# Tuning a minibinder against a FecR domain protein

The target was a FecR domain-containing protein from Candidatus Accumulibacter, possibly just one domain of the full protein. The site lay near its C-terminus, mainly along β-strands and their connecting loops. All structures and outcomes described here were computed, and none came from experiment.

Target sequence: MFRTGMHNTIPVTVAKGVFCLFLLHTGTARAAEPGAPGAPIWGAQVKVSRGVVSIERDGQRYPGIVGARLKEKDVIQTGGNGSVGIMFNDNSTLSLGPDAEVLLQRYAYDSTTYMGAFDAYIKRGTVSVQAGNIAKQAPEAMRMVTPKAEVTGTAKNYVVSVGE

Starting binder, 86 residues: PKVTIDIDDNSIKITIDADDGTIEVVVSFDNDDDGTIEIDINVDEFDYESKNGYRIEFRRDDDGDLNVTISYDDEVILKLKLFLFQ

A model of the two together, with the target as the first chain:
């Protein structure tokens, strides 16, 4: 009887032997356990960075260096000598030229269900886009949003420039 | 405001030029058509088809936004929704 509060909301925290036995008992491969608490859900990583690149998250500013991770709601900015290449979990890429500002309005990708959403707001600057698995599965799920237009589709490569 | 479509050897460039800013979208691919199409943003509907299978369609929706669809061989490759009411 589980009157002792052994009900863990995270299956991983049920005794290790019980967790492994439960997974074998269900018989179907489970790629991920739902409801894992507390971990940030990273969606992207900086692969190339030159000049001044910054990431703003929760009111704090971080250098956008190679290996820096990105998630939903991050703002990426490049200075006058800056450029950055970003690879997302679905194999989409964004490359920002100088004087760019991009808000990752929404990013979620589940490689086990292939469902995702990718909304990027390009406030200014030049962004080169390579479509990945989110757009391949559902073209309307990858959106490049600007002050005056929204762009979707399965084109392998395209560039959006927002001038002031 | 004007929408300009520039068709080069390897790309289509869509420029949205309004009094308060410019947006450019460039799609890169093998395209041997040349030309410039200049469209008054007040158009409700416009269609263009290139000799090598590209199609560009403009349609105004119920919200007054202009939708631009670029297709190749009857498959949509890029869609733009242009926000005309700022």
């Amino acid at each position: 009887m589980f009157r002792t509060g052994m009900h863990n909301t995270i299956p991983v925290t049920v005794a290790k032997g019980v967790f492994c036995l439960f997974l074998l008992h269900t018989g179907t491969a489970r790629a991920a356990e739902p409801g894992a608490p507390g971990a940030p859900i990273w969606g992207a990583q900086v692969k190339v960075s030159r000049g001044v690149v910054s990431i703003e998250r929760d009111g704090q500013r971080y250098p956008g260096i190679v290996g820096a991770r990105l998630k939903e709601k991050d703002v990426i900015q490049t200075g006058g000598n800056g450029s950055v290449g970003i690879m997302f979990n679905d194999n989409s890429t964004l490359s920002l030229g100088p004087d760019a500002e991009v808000l990752l309005q929404r990013y979620a990708y589940d490689s086990t269900t292939y469902m995702g959403a990718f909304d990027a707001y390009i406030k200014r600057g030049t962004v080169s886009v390579q479509a990945g698995n989110i757009a391949k599965q559902a073209p309307e799920a990858m959106r490049m949003v600007t002050p005056k237009a929204e762009v979707t589709g399965t084109a392998k490569n395209y560039v959006v420039s927002v001038g002031e | 405001p004007k929408v300009t479509i520039d068709i080069d050897d390897n790309s289509i460039k869509i420029t949205i030029d309004a009094d308060d800013g410019t947006i450019e979208v460039v799609v890169s691919f093998d395209n041997d058509d040349d030309g410039t199409i200049e469209i008054d943003i007040n158009v409700d509907e416009f269609d263009y088809e290139s000799k090598n299978g590209y199609r560009i369609e403009f349609r105004r929706d119920d919200d007054g936004d202009l939708n631009v669809t670029i297709s190749y061989d009857d498959e949509v490759i890029l869609k733009l929704k242009l926000f005309l009411f700022q």

The starting binder paired with the target through backbone hydrogen bonds. In its third strand, Thr22, Glu24 and Val26 bonded to target Gly163, Ser161 and Val159. In its eighth strand and the following loop, Ile77, Lys79, Lys81 and Phe83 ran along the target from Ala155 back to Lys148. Binder Asp20 and Lys79 formed salt bridges with target Lys148 and Glu140, respectively. Each step was made on the current lead, initially this design, and compared with it.

## Step 1: V26I and Q86N

V26I with Q86N left predicted binding about the same, and neither was kept. Isoleucine, β-branched like valine, preserved the backbone hydrogen bond to target Val159. The terminal Gln86 had only grazed target Pro147 and Lys148, so asparagine probably gave up little in losing that contact.

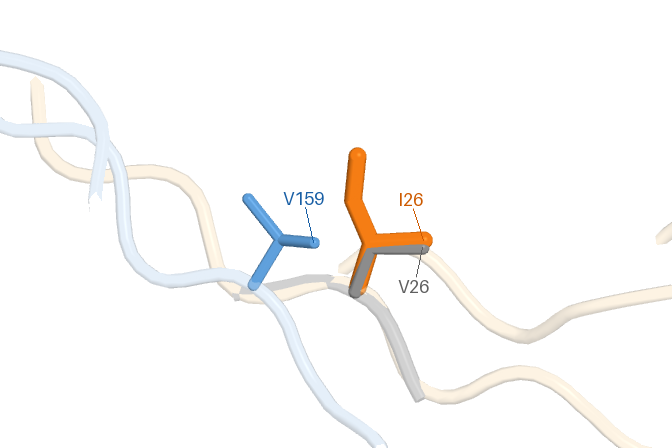
V26I beside target Val159, with the old side chain gray, the new one orange and the target blue. Throughout, dashed lines are the polar contacts of just the one model drawn; the description keeps to bonds found in a majority of the models.

## Step 2: T4H

T4H made no appreciable difference to expected affinity and was set aside. Neither threonine nor histidine at this position in the binder's first strand made lasting contact with the target.

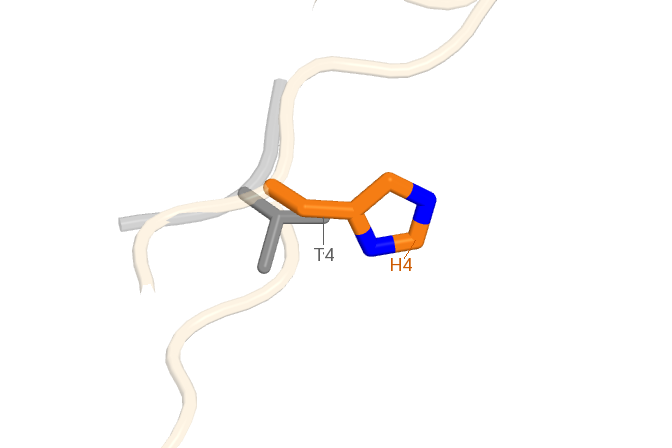
T4H, with no target residue near enough to draw.

## Step 3: V26Y, I41V and Q86L

Together, V26Y, I41V and Q86L were predicted to leave binding essentially unchanged, so the current lead stood. Tyr26 lost the backbone bond to target Val159, Leu86 brushed target Pro147, and binder loop position 41 stayed off the interface. The contacts did not explain why the lost bond carried no net cost.

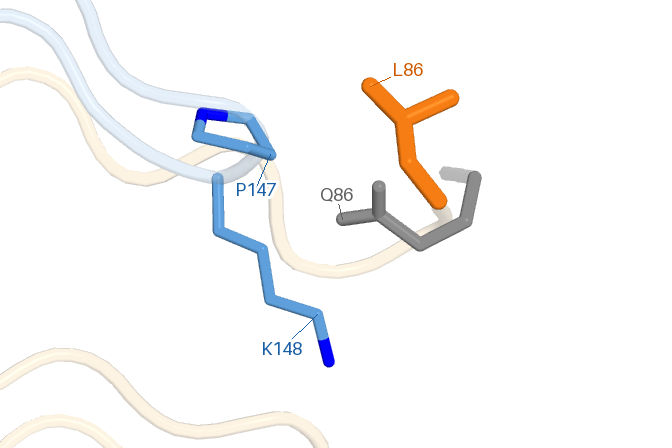
Q86L near target Pro147 and Lys148.

## Step 4: L78M

Predicted affinity held level with L78M, which was not adopted. In the eighth strand, methionine rested against target Val151 and Tyr158 just as leucine had, suggesting that this patch accepted either aliphatic side chain.

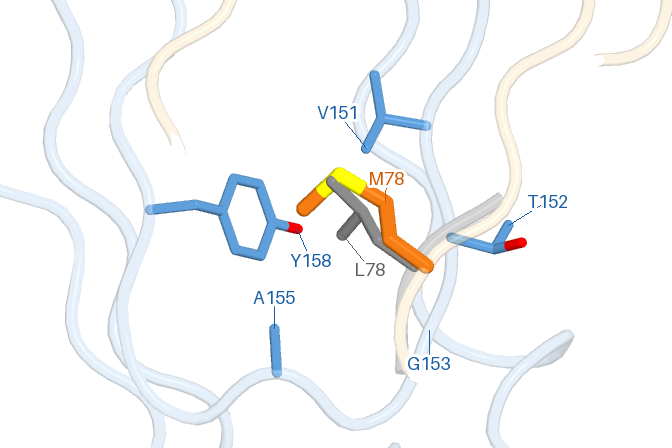
L78M among target Val151, Ala155 and Tyr158.

## Step 5: L80Q, K81F and F83M

The combination of L80Q, K81F and F83M was predicted to weaken binding severely and was discarded. Leu80 had leaned on target Val151, Lys81 had paired with the backbone of target Glu150, and Phe83 had covered target Lys148, Ala149 and Glu150. The variant could not be placed reliably on the target. A polar glutamine beside a valine, or the loss of the ring at position 83, might have disrupted the packing, but no mutation was tested separately.

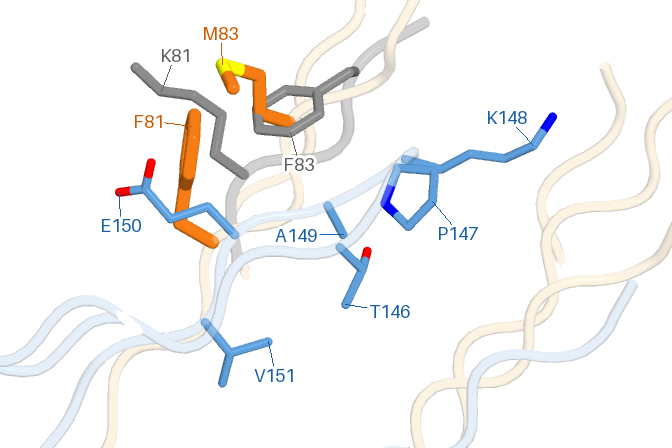
F83M and K81F laid onto the earlier pose, beside target Thr146 through Val151.

## Step 6: L78Y and F83L

L78Y plus F83L was expected to reduce affinity sharply, and the pair was dropped. Again, no dependable binding arrangement emerged. Tyrosine may have been too bulky against target Val151 and Tyr158, or leucine may have covered target Lys148 through Glu150 less well. This step and the last both removed the Phe83 ring, a suggestive but unproven link.

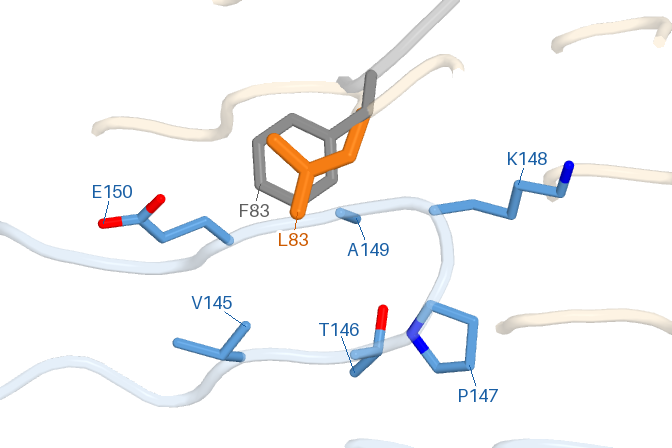
F83L alongside target Val145 through Glu150.

## Step 7: I5V

I5V was predicted to strengthen binding, and the variant became the current lead. This first-strand position had no persistent target contact before or after. Trimming a methyl group may have eased packing within the binder, though the interface offered no explanation.

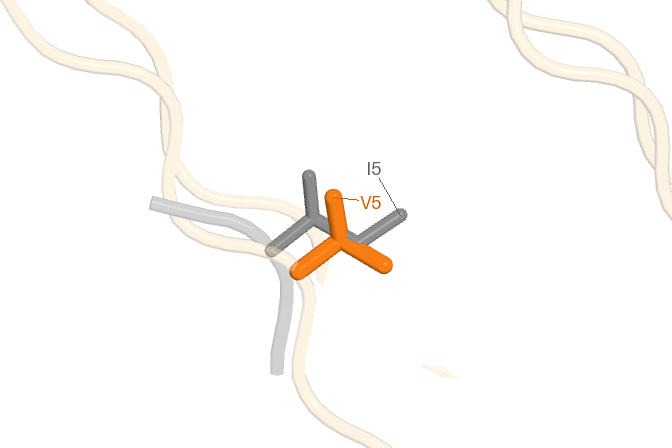
I5V, with no target residue within drawing distance.

## Step 8: D20K and K81H

D20K and K81H together were expected to reduce affinity and were not retained. His81 kept the backbone bond to target Glu150, whereas Lys20 lost the salt bridge from its loop to target Lys148. That loss was a plausible cause, although the histidine could also have contributed.

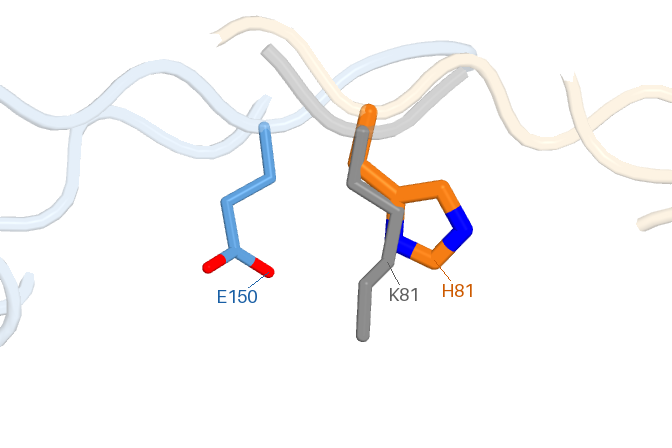
K81H next to target Glu150.

## Step 9: S28T and I77F

Weaker binding was predicted for S28T with I77F, leaving the current lead in place. Phe77 preserved the backbone bonds to target Thr154 and Ala155 and added packing against the alanine, while Thr28 lost serine's faint contact with target Asn157. Extra packing thus did not guarantee a gain, and the source of the penalty remained unclear.

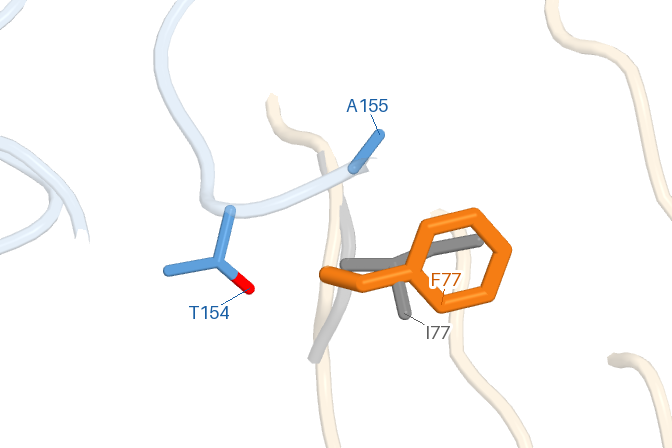
I77F beside target Thr154 and Ala155.

## Step 10: I16P, K79R and L80G

I16P, K79R and L80G were jointly predicted to weaken binding and went no further. Pro16 lost a light touch on target Ala149. Arg79 kept the backbone bond to target Thr152 but not the salt bridge to Glu140, and Gly80 only skimmed target Glu150 and Val151. The pose shifted, with binder Thr4 and Asp6 now pairing with target Ser161 and Val159. Proline and glycine both suit β-strands poorly, which may have prompted the rearrangement.

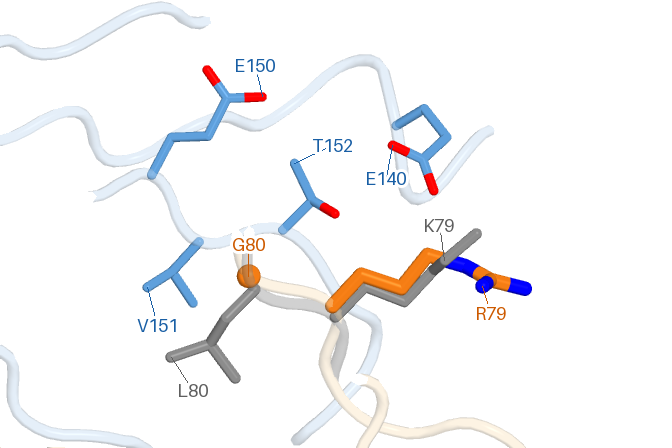
K79R and L80G with target Glu140, Glu150, Val151 and Thr152.

## Step 11: T4E and N31D

Expected affinity fell with T4E and N31D, so both were left behind. Neither the first-strand position nor loop position 31 engaged the target in either design. Added negative charge may have affected the binder itself, but the contacts revealed no cause.

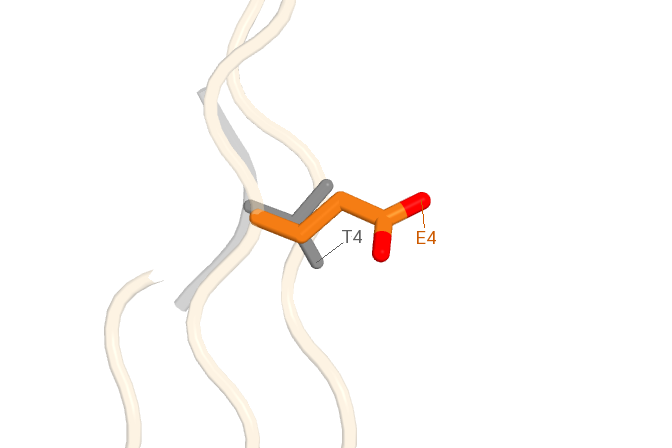
T4E, with no target residue close enough to show.

## Step 12: S28F and F29V

S28F with F29V was expected to enhance affinity, and both entered the current lead. Where Ser28 had just reached target Asn157, phenylalanine lay across Asn157, Tyr158 and Val159. A broad ring on the third strand plausibly suited this partly hydrophobic surface, which threonine had failed to engage. Binder position 29 stayed out of contact, though an indirect contribution could not be excluded.

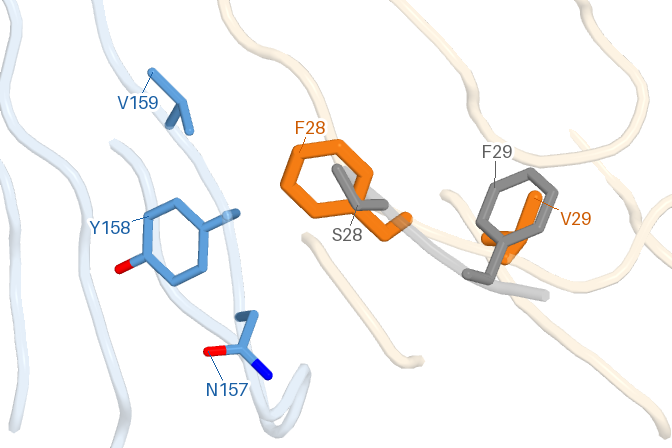
S28F and F29V near target Asn157, Tyr158 and Val159.

## Step 13: I37R and V43D

I37R and V43D had little net effect on predicted binding and were not carried forward. Both replaced hydrophobic side chains with charged ones, in the binder's fourth strand and a loop, at positions that remained outside the interface.

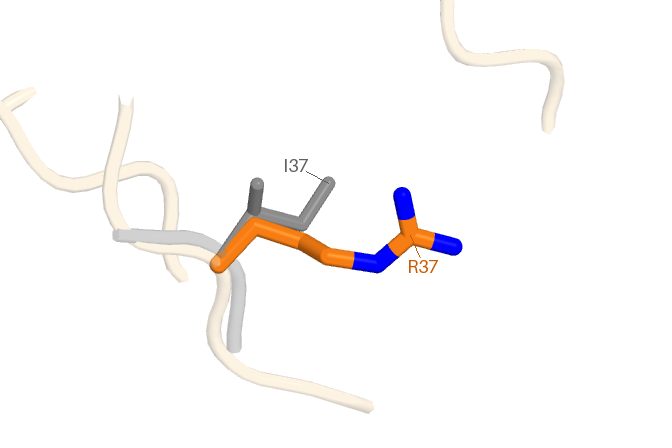
I37R, with no target residue in drawing range.

## Step 14: I16D, N42D and Y72K

The trio of I16D, N42D and Y72K was predicted to strengthen binding and joined the current lead. In the second strand, Ile16 had merely brushed target Lys148 and Ala149, whereas Asp16 formed a salt bridge with the lysine. That lysine also gained packing from binder Asp20 and a hydrogen bond from the Gly21 backbone. Binder Thr22 settled against target Gly163, while binder Ile23 lost its packing against target Lys148 and Val162.

Positions 42 and 72 made no stable target contact. Better charge pairing around the lysine was therefore the likeliest explanation, although I16D was never tried alone.

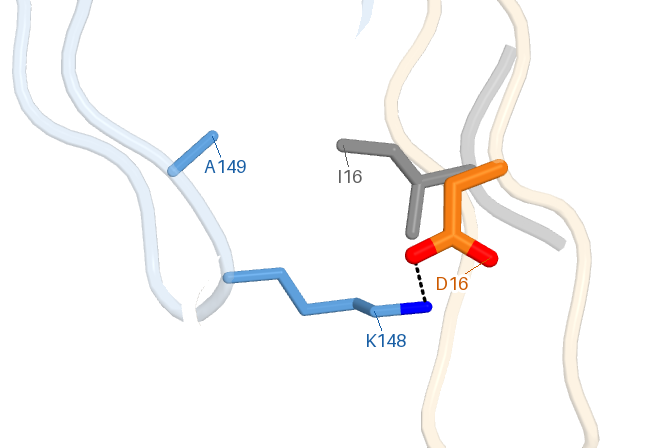
I16D beside target Lys148 and Ala149.

## Step 15: T4H and N31I

A large loss of affinity was predicted for T4H with N31I, and the current lead stood. The binder adopted a different pose, in which position 4, previously off the interface, hydrogen-bonded to and pressed against target Glu150. Ile31 made no lasting contact. Because T4H had been neutral in the starting design, suspicion fell on N31I or the combination.

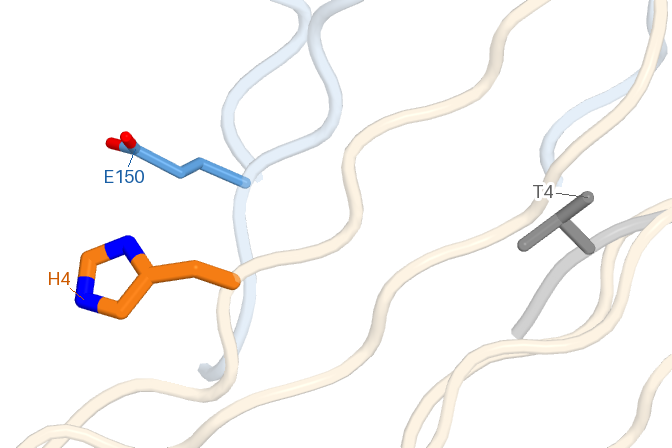
T4H near target Glu150, with the old binder laid onto the new pose.

## Step 16: N31I and T36S

N31I paired with T36S was predicted to weaken binding greatly and was rejected. Neither position contacted the target steadily, yet binder Thr22 lost its packing against target Gly163. Every variant replacing Asn31 had now fared worse, always alongside another mutation. Asparagine may have supported a loop conformation that isoleucine and aspartate maintained less well.

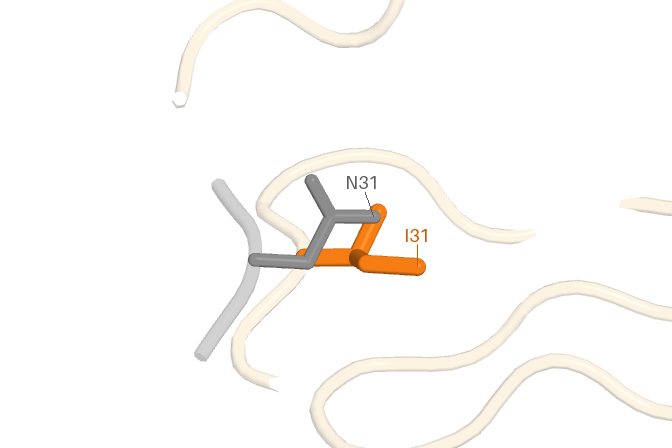
N31I, with no target residue near enough to appear.

## Step 17: D20R

With D20R, expected affinity stayed about level, and aspartate was retained. Arginine gave up the salt bridge and packing with target Lys148, keeping only a glancing contact. The backbone of binder Ala18 gained a hydrogen bond to that lysine. This bond, together with Asp16, may have cushioned a charge reversal like the one in step 8.

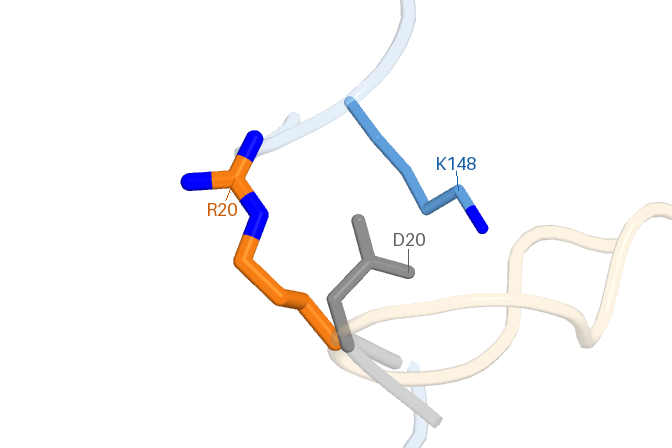
D20R next to target Lys148.

## Step 18: A18E and F83H

A18E and F83H left predicted binding much as it was and were not taken up. Glu18, like alanine, only grazed target Lys148 and formed no salt bridge. His83 reproduced phenylalanine's backbone bond to that lysine and its packing along target Lys148 through Glu150, consistent with a preference for a flat ring.

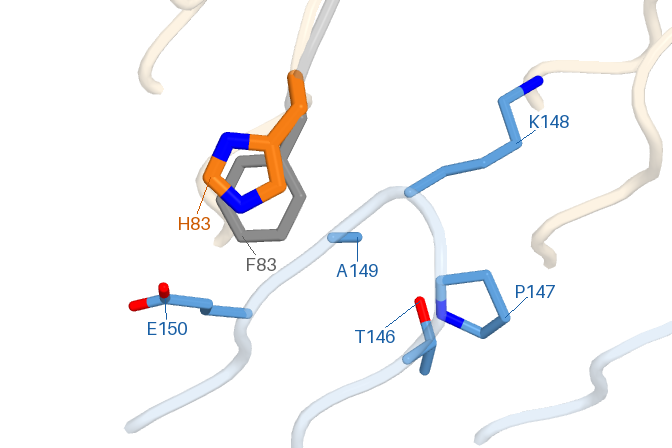
F83H alongside target Thr146 through Glu150.

## The final design

The best design came from step 14 and carried I5V, I16D, S28F, F29V, N42D and Y72K. It was predicted to bind far more strongly than the starting design, with a confidently modelled interface.

Final sequence: PKVTVDIDDNSIKITDDADDGTIEVVVFVDNDDDGTIEIDIDVDEFDYESKNGYRIEFRRDDDGDLNVTISKDDEVILKLKLFLFQ

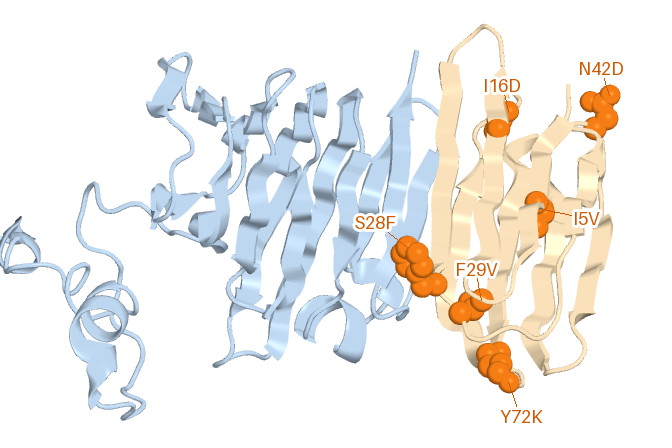
The final complex, with the target pale blue, the binder pale orange and side chains that differ from the start as orange spheres.

## What this target wanted from a binder

The predictions favored backbone pairing along both target segments: binder Thr22, Glu24 and Val26 against target Gly163 to Val159, and binder Ile77, Lys79, Lys81 and Phe83 against target Ala155 to Lys148. On that framework, they favored phenylalanine at binder position 28 over target Asn157 through Val159, leucine or methionine at 78 against target Val151 and Tyr158, and a ring, phenylalanine or histidine, at 83. Target Lys148 appeared best served by an acidic partner, with binder Asp20 replaceable once Asp16 was present.

The predictions disfavored variants with proline at binder position 16, phenylalanine at 77, tyrosine at 78, glutamine or glycine at 80, an aliphatic residue at 83, or a replacement for Asn31. Most of these preferences were inferred from combined mutations. The gain with Val5 was isolated, and showed that a residue outside the interface could also shape predicted affinity.